# Reading an Exposed Strand Edge: Designing a Minibinder for a Histidine Kinase Domain

What does a protein surface ask of a partner when it offers both an open strand edge and a greasy helix face? The target is a sensor histidine kinase from Actinomycetes, possibly one domain of it. Its strand from Thr15 to Val21 has backbone groups free to pair. Beside it, Ala39, Leu43 and Val47 make an oily helical surface, edged by the polar His36 and Gln40. At the strand's end, Gly22, Ser23 and Ser24 form a polar loop. A binder must satisfy all three at once.

Target sequence: MADLPALARADATPTVEVSLVGSSTRLARPVDTALHRLAQESLTNAVRHARSATRVGIDVRREGDTVWLRVSDDGQTEPGPAPELGFGLRGMAERAQLLGGSLSAGPGPEGGWVVEAVLPVEALG

The starting binder has 63 residues. Its first strand pairs with the target's strand, its first helix lies over the oily surface, and Phe46 on its second helix reaches target Leu20.

Starting binder sequence: MIIRVHHEDDDGRTVDGTLPVPRDEAADVLVEIITYFGHAESPEAFSAFIEGLAAELERRRRQ

The predicted pose of the binder on its target:
């Protein structure tokens, strides 16, 4: 709190940490598209609205027939005129369900915001 | 802004990279990284992709 320069450096961040674990195998095109939109929307939201965030984590993990995405930040959600999920994330939740997966979003266990999605690697098995 | 990338494949091989990215380009760069992860066939290919992306971003920065 005493160091103003440390607060100013937070304005130039957050740092985005991307972790990609598992086989780099092909994802079904609809799954790949959904993953892109979720990642893009979540990152944009974190950068735009979480001014106090110092870190945004993006974890993509492939396990067998499932790909898991988690986007988290350590900041606070800025006040907005509408739900923070916005139409983008709500549409993505519906799309995830159509692909046989799921999406949830909410406050993280230590603050910040977390978006989690589980998608099948293959659309409709 | 800084994007740090860590990839670990099923063989335990890892790739790490650090990409200084303009804030307003970060989402697009993230999409490129995730897209390539979905298509990459080897850690070597992913490493080369990350190095190429870093060079491209540096080239844009100098202009």
């Amino acid at each position: 709190m005493a160091d103003l320069p440390a607060l100013a450096r937070a304005d130039a961040t957050p740092t985005v940490e991307v972790s990609l674990v598992g086989s780099s195998t092909r994802l079904a095109r609809p799954v790949d598209t959904a993953l892109h939109r979720l990642a893009q929307e979540s990152l944009t939201n974190a950068v735009r609205h979480a001014r106090s965030a110092t870190r945004v984590g993006i974890d993509v993990r492939r396990e067998g027939d499932t790909v898991w995405l988690r986007v988290s930040d350590d900041g606070q959600t800025e006040p907005g005129p509408a739900p923070e999920l916005g139409f983008g994330l709500r549409g993505m939740a519906e799309r995830a369900q159509l692909l046989g997966g799921s999406l949830s979003a909410g406050p993280g266990p230590e603050g910040g915001w977390v978006v989690e999605a589980v998608l099948p690697v293959e659309a409709l098995g | 802004m800084i994007i740090r990338v860590h990839h670990e494949d099923d063989d335990g091989r890892t790739v790490d990279g650090t990409l200084p990215v303009p804030r307003d380009e970060a989402a697009d760069v993230l999409v490129e990284i995730i897209t390539y992860f979905g298509h990459a066939e080897s850690p070597e290919a992913f490493s080369a992709f990350i190095e190429g992306l870093a060079a491209e971003l540096e080239r844009r920065r100098r202009q």

All structures and outcomes here are computational estimates from predicted interfaces; none has been measured. Each design is compared with the template, the best design so far, and its edits carry forward only if it replaces that template.

## 1. Helix positions 27 and 30

How do p.Ala27Tyr and p.Leu30Tyr, both on the binder's first helix, alter the way it recognises the target?

Prediction: recognition worsens, and the template stays. Leu30 sits against target Val18, Ala39, Leu43 and Ile58. Tyr30 keeps all four and adds a hydrogen bond to target Ser42. Residue 27 trades Gln40 for Leu43. Elsewhere, binder Arg23 loses Val47 and binder Ile34 loses His36. Perhaps the larger aromatic side chains fit this close-packed face poorly, though the two edits cannot be separated.

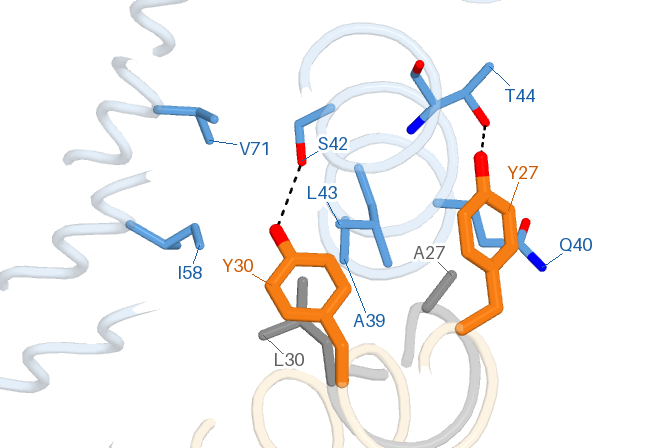
Close-up of p.Leu30Tyr and p.Ala27Tyr, old side chains gray and new ones orange, with target residues including Ala39, Gln40, Ser42 and Leu43 in blue. Only one of the repeated predictions is pictured each time, with dashes for its possible hydrogen bonds; the discussion ignores those that don't recur across predictions.

## 2. Strand positions 3 and 9, helix position 37, loop position 40

Is binding to the target worse or better with p.Ile3Pro, p.Asp9Leu, p.Phe37Tyr and p.Ala40Tyr together?

Prediction: worse; the template stays. Tyr37, near the end of the first helix, keeps target Leu20, gains Val21, Val60 and Arg62, and its side chain hydrogen-bonds to the backbone of Val21, Gly22 and Arg62. Tyr40 keeps its backbone bond to Ser24 and now packs there too. Leu9 only grazes Gly22, as Asp9 did. On the first strand, Pro3 still touches Val16, but neighbouring Ile2 loses its backbone pairing with that residue. Proline has no backbone N–H to offer, so it may be disturbing the paired strand.

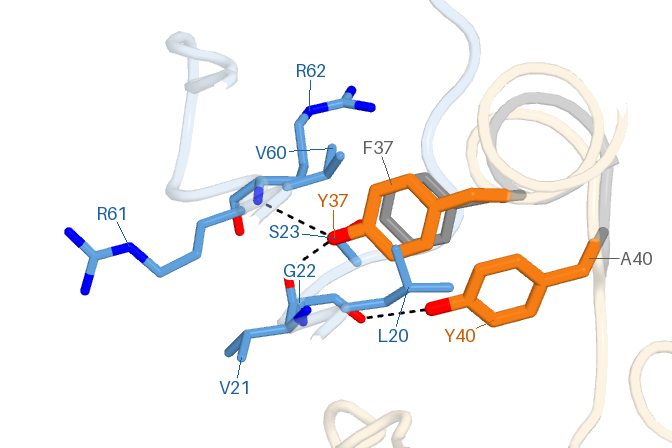
Close-up of p.Phe37Tyr and p.Ala40Tyr with target Leu20, Val21, Gly22, Ser23, Val60 and Arg62.

## 3. Strand end and helix interior

True or false: p.Glu8Arg, p.Asp10Glu, p.Ile33Phe and p.Ile34Pro make the binder a weaker binder of the target?

Prediction: true, it becomes weaker, and the template stays. Arg8 preserves the strand's backbone pairing with target Leu20 and Gly22. In the loop after it, Glu10 keeps Ser23 but loses Gly22 and the side-chain bond to Ser23's backbone. On the helix, Phe33 gains Val18 and Leu20, while Pro34 gives up His36 for Ala39 and Val60 and keeps Leu35. Proline is a poor fit inside a helix, which may outweigh those new contacts; with four edits, that remains a guess.

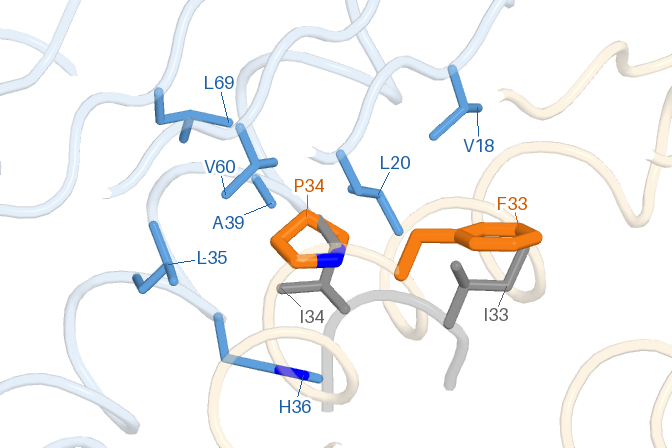
Close-up of p.Ile34Pro and p.Ile33Phe with target Val18, Leu20, Leu35, His36, Ala39 and Val60.

## 4. Strand positions 3 and 5

Is the p.Ile3Pro, p.Val5Phe variant a stronger or weaker binder than the template?

Prediction: weaker; the template stays. Both residues lie on the pairing strand. Pro3 still packs on target Val16, and Phe5 grazes Val18 much as Val5 did. Again Ile2 loses its backbone pairing with Val16, and Arg4 loses Thr15. The small gains on the helix, Val31 to Ala39 and Ile34 to Val60, do not compensate. Proline's missing N–H is again the likely problem, though Phe5 may contribute.

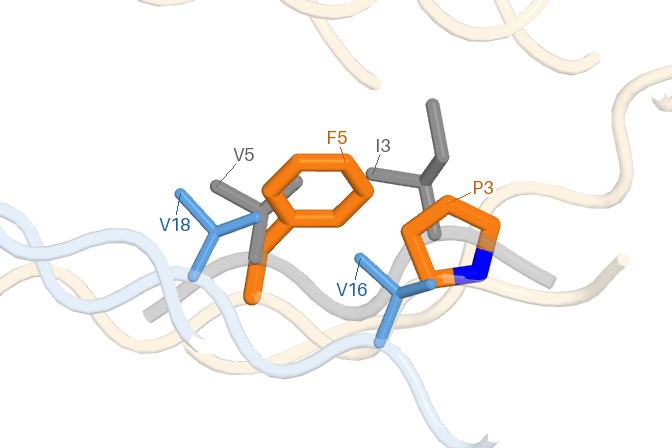
Close-up of p.Ile3Pro and p.Val5Phe with target Val16 and Val18.

## 5. Helix positions 37 and 38

How do p.Phe37Tyr and p.Gly38Leu alter the way the binder recognises the target?

Prediction: recognition improves, so Tyr37 and Leu38 carry forward in a new template. Phe37 packs on target Leu20 and Ser24. Tyr37 keeps Leu20, adds Val60, and its side chain bonds to Gly22's backbone while its own backbone bonds to Ser24. Leu38 brushes Leu27 and Leu35, which Gly38 did not reach. Nearby, binder His39 gains a hydrogen bond to target Asp32. Tyrosine plausibly suits this spot because it is both aromatic and polar, but the edits arrive together and the credit cannot be divided.

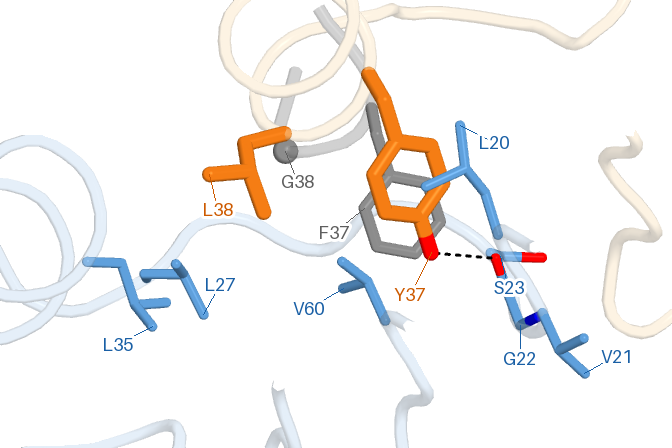
Close-up of p.Phe37Tyr and p.Gly38Leu with target Leu20, Val21, Gly22, Ser23, Leu27, Leu35 and Val60.

## 6. Strand positions 2 and 3

Is binding to the target worse or better with p.Ile2Thr and p.Ile3Leu?

Prediction: worse; the template stays. At the start of the strand, Thr2 keeps its backbone pairing with target Val16 but loses Ile2's contact with Ala12. Leu3 packs on Val16, which Ile3 merely grazed. One oily contact goes and another arrives, so the contacts do not explain the result.

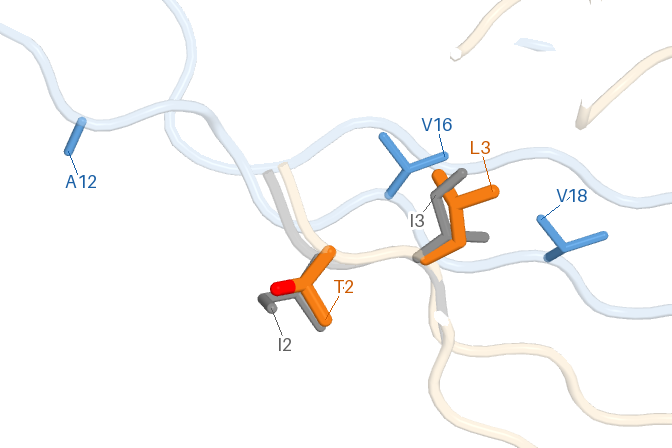
Close-up of p.Ile2Thr and p.Ile3Leu with target Ala12, Val16 and Val18.

## 7. Two strand and two helix positions

True or false: p.Ile2Val, p.Ile3Ala, p.Leu30Trp and p.Tyr37His make the binder a weaker binder of the target?

Prediction: true, and by a large margin; the template stays. His37 still touches target Leu20 but loses Val60 and the hydrogen bonds to Gly22 and Ser24. Trp30 keeps its oily neighbours and adds Val47. Val2 keeps its backbone pairing, and Ala3 packs on Val16. Away from the edits, binder His7 loses its contact and side-chain bond at Leu20. Losing tyrosine's hydroxyl and larger ring may hurt, but four edits share the blame.

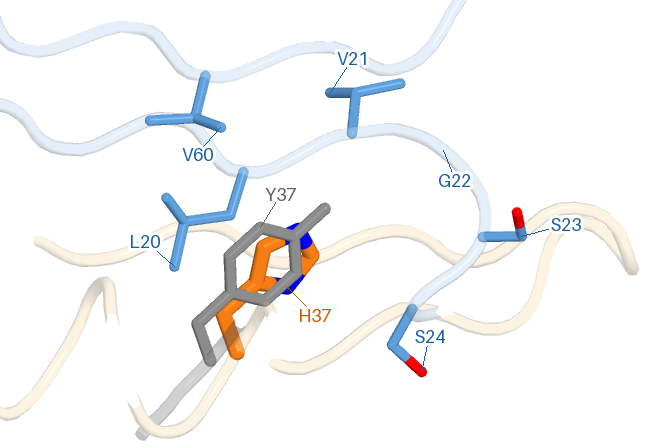
Close-up of p.Tyr37His with target Leu20, Val21, Gly22, Ser23, Ser24 and Val60.

## 8. Helix positions 37 and 46

Is the p.Tyr37Leu, p.Phe46Glu variant a stronger or weaker binder than the template?

Prediction: weaker; the template stays. Leu37 holds target Leu20 but loses Val60 and both hydrogen bonds. On the second helix, Phe46 packs on that same Leu20, whereas Glu46 only nears Ser24. A new salt bridge from binder Glu41 to target Arg26 does not rescue the design. A likely reason is that a charged side chain replaces an oily one beside Leu20, though the change at 37 may matter as much.

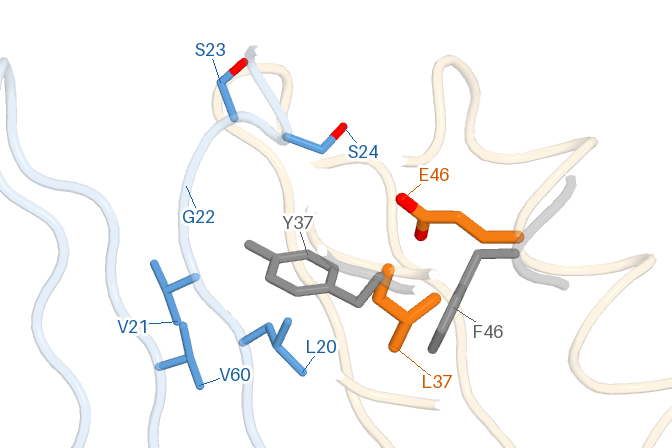
Close-up of p.Tyr37Leu and p.Phe46Glu with target Leu20, Val21, Gly22, Ser23, Ser24 and Val60.

## 9. Four scattered positions

How do p.Met1Phe, p.Glu8Phe, p.Ala26Val and p.Ala40Asn alter the way the binder recognises the target?

Prediction: recognition worsens, and the template stays. At the strand's start, Phe1 keeps target Pro14 and Val16 and gains Val47. Phe8 keeps its backbone pairing, Val26 still packs on Val47 from the helix, and Asn40 keeps its backbone bond to Ser24. The losses lie elsewhere: His7's side-chain bond to Leu20's backbone and Asp10's backbone bond to Ser23. Those lost polar contacts may contribute, but nothing shows which edit causes them.

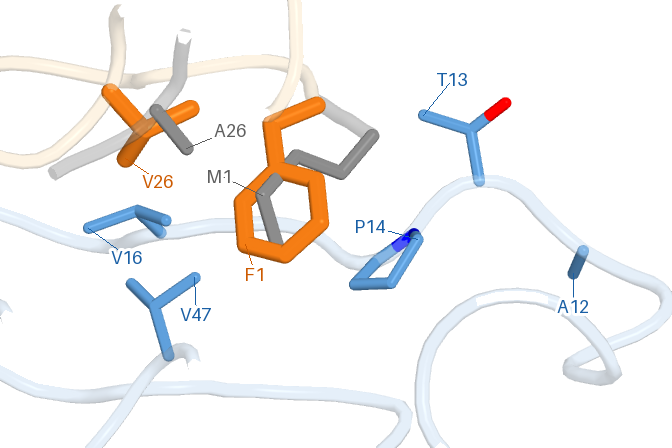
Close-up of p.Met1Phe and p.Ala26Val with target Ala12, Thr13, Pro14, Val16 and Val47.

## 10. Strand positions 4 and 8, helix positions 31 and 46

Is binding to the target worse or better with p.Arg4Gln, p.Glu8Gly, p.Val31His and p.Phe46Met?

Prediction: worse; the template stays. Gln4 and Gly8 retain their strand pairing, and Gln4 still packs on target Thr15. Mid-helix, Val31 contacts Gln40 and Leu43; His31 swaps both for His36. Met46 only grazes Leu20, where Phe46 packed firmly. His7 and Asp10 also lose the bonds they lost in the previous design. Losing the aromatic ring at 46 is one plausible cause among several.

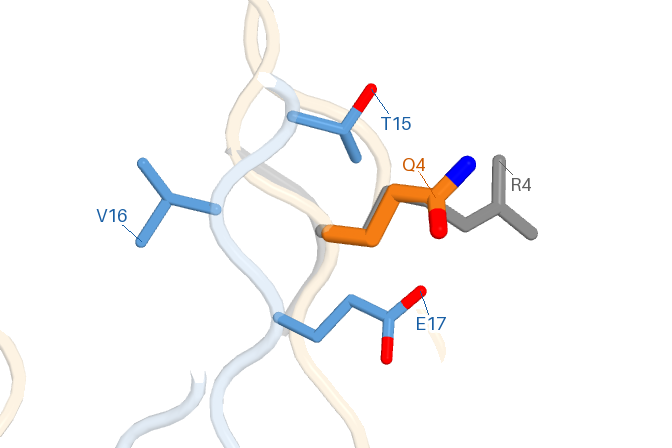
Close-up of p.Arg4Gln with target Thr15, Val16 and Glu17.

## 11. Strand position 9 and helix position 30

True or false: p.Asp9Asn and p.Leu30Phe make the binder a weaker binder of the target?

Prediction: true, it becomes weaker; the template stays. Phe30 gives up target Val16 but gains Val18 and Ala39, keeping Leu43 and Ile58. Asn9 loses the light touch Asp9 had on Gly22 and Ser23, and adjacent Asp10 loses its packing and backbone bond at Ser23. The oily contacts at 30 look sound, so the weakened grip on the polar loop may be the cost.

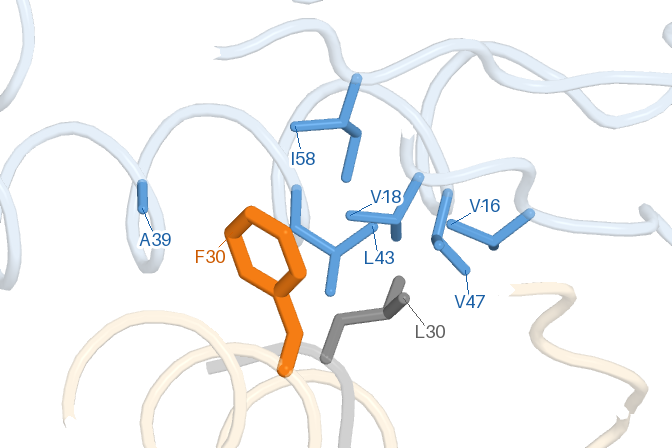
Close-up of p.Leu30Phe with target Val16, Val18, Ala39, Leu43, Val47 and Ile58.

## 12. Strand positions 3 and 6, helix positions 35 and 36

Is the p.Ile3Phe, p.His6Arg, p.Thr35Asp, p.Tyr36Phe variant a stronger or weaker binder than the template?

Prediction: stronger, so all four edits carry forward in a new template. Phe3 packs on target Val16, which Ile3 only grazed. Arg6 keeps the backbone pairing with Val18 and Leu20. On the helix, Asp35 keeps Thr35's hydrogen bond to His36 and packs there, despite sitting near the like-charged Asp32. Residue 36 has no steady target contact before or after. In the loop, Asp10's side chain gains bonds to Ser24. A larger oily side chain at 3 may help cover Val16, but no edit is isolated.

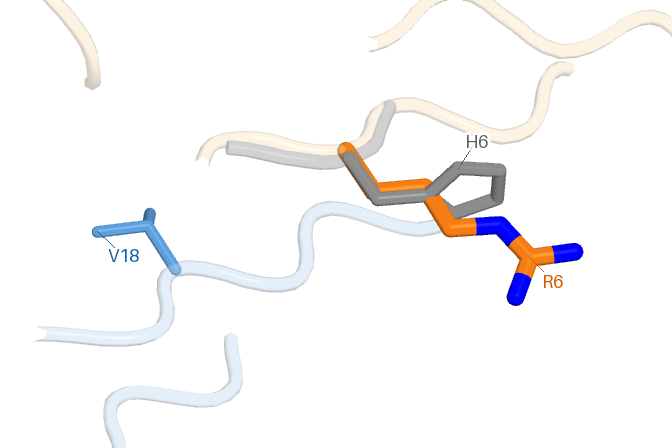
Close-up of p.His6Arg with target Val18.

## 13. Strand position 9 and helix position 26

How do p.Asp9Ser and p.Ala26Ile alter the way the binder recognises the target?

Prediction: recognition worsens, and the template stays. Ile26 packs on target Leu43 and Val47, where Ala26 only brushed Leu43. Ser9 still grazes Gly22. Yet neighbouring Asp10 loses its backbone bond to Ser23 and its side-chain bonds to Ser24. The added oily contact may not repay those polar losses.

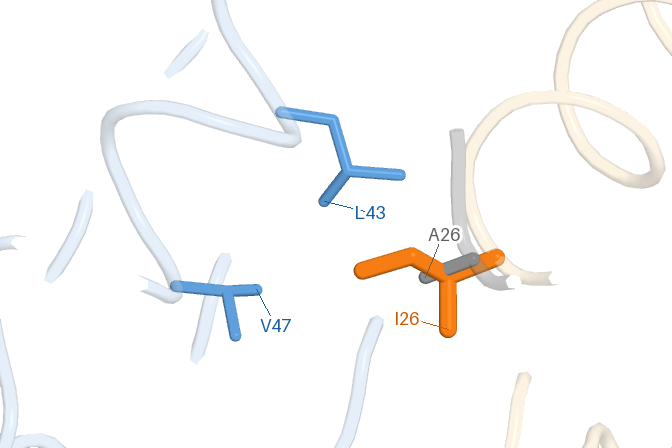
Close-up of p.Ala26Ile with target Leu43 and Val47.

## 14. Positions 11 and 16, away from the target

Is binding to the target worse or better with p.Asp11Gly and p.Asp16Thr?

Prediction: far worse; the template stays. Neither aspartate, one in the loop and one on the second strand, has a steady target contact. Gly11 then grazes target Gly22, and Thr16 grazes Val16. Asp10, however, loses the same bonds to Ser23 and Ser24 as in the previous design. Glycine's flexibility may loosen the loop that presents Asp10, but the contacts do not explain so large a drop.

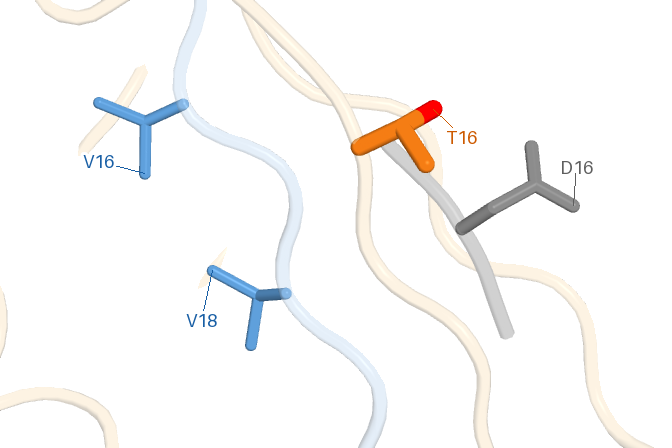
Close-up of p.Asp16Thr, the old binder laid onto the new pose, with target Val16 and Val18.

## 15. Helix positions 27 and 37

True or false: p.Ala27Gly and p.Tyr37Phe make the binder a weaker binder of the target?

Prediction: true, it becomes weaker; the template stays. In this template, Tyr37 packs on target Leu20, Val21, Val60 and Arg62, and its side chain bonds to Val21's backbone and to Arg62. Phe37 keeps most of the packing but loses Arg62 and every hydrogen bond. Gly27 still brushes Gln40 and Leu43. Asp10 also loses several loop bonds. The missing hydroxyl is a likely reason, with glycine in the helix a possible accomplice.

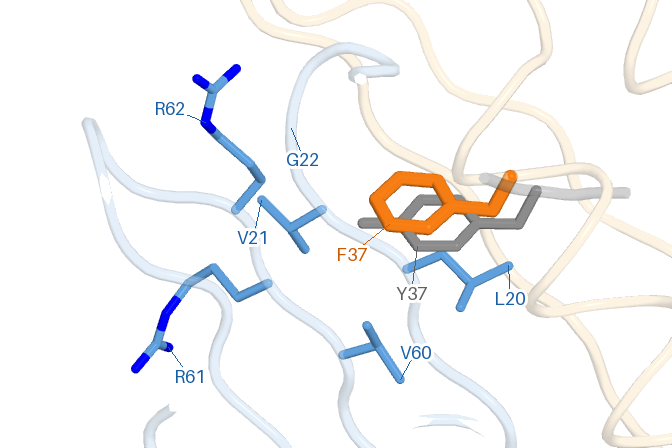
Close-up of p.Tyr37Phe with target Leu20, Val21, Gly22, Val60, Arg61 and Arg62.

## 16. Strand position 2 and helix position 31

Is the p.Ile2Gln, p.Val31Thr variant a stronger or weaker binder than the template?

Prediction: neither, about on par with it; the template stays. Gln2 keeps the backbone pairing with target Val16. Thr31 only brushes His36 and Gln40, where Val31 packed, while binder Ile34 gains His36. Asp35 exchanges its side-chain bond to His36 for a backbone one. Position 2 may tolerate the swap because its remaining contact here is made by the backbone, not the side chain.

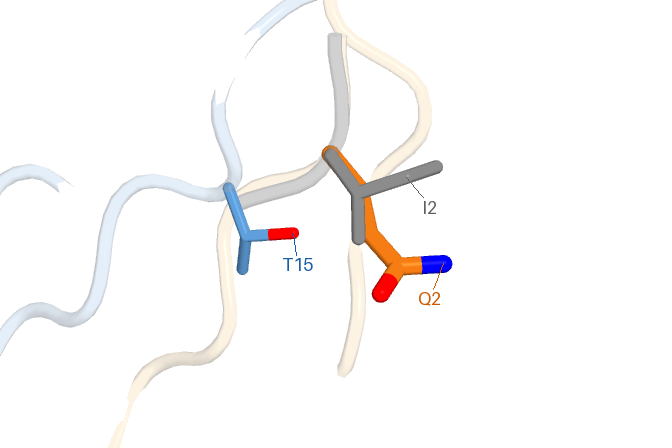
Close-up of p.Ile2Gln with target Thr15.

## What this target wants from a binder

The overall best is the design from question 12, carrying Phe3, Arg6, Asp35, Phe36, Tyr37 and Leu38. It is predicted to bind far better than the starting binder.

Final binder sequence: MIFRVRHEDDDGRTVDGTLPVPRDEAADVLVEIIDFYLHAESPEAFSAFIEGLAAELERRRRQ

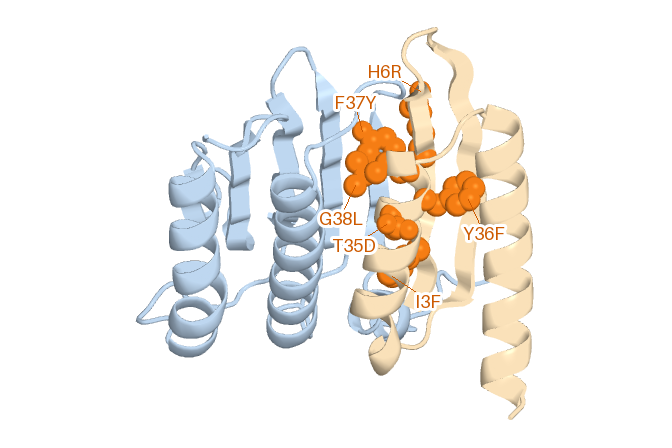
The whole final complex, target pale blue and binder pale orange, with side chains that differ from the start shown as orange spheres.

The predictions favor a first strand that stays paired with target residues Val16 to Gly22. Side chains at 2, 4, 6 and 8 can change without breaking that pairing, though the pairing alone does not secure a good outcome. At 3, phenylalanine appears in the best design, while proline, leucine and alanine appear only in weaker ones; proline is the one to avoid, since both designs with it lose a neighbouring backbone bond.

On the helix, position 30 wants an oily side chain of leucine's size: tyrosine, tryptophan and phenylalanine all appear in weaker designs, always alongside other edits. Position 37 favors tyrosine, which joins an aromatic ring to hydrogen bonding at the strand's end. Histidine, leucine and phenylalanine all do worse in its place, again in company, and tyrosine itself does not rescue a design that also carries proline at 3. Position 46 favors phenylalanine against target Leu20 over glutamate or methionine.

In the loop, Asp10 deserves protection. Its bonds to Ser23 and Ser24 fade in many weaker designs, even when the edits lie elsewhere. So added oily contact is not enough: the predictions favor keeping the paired strand, the packed helix and the polar loop together.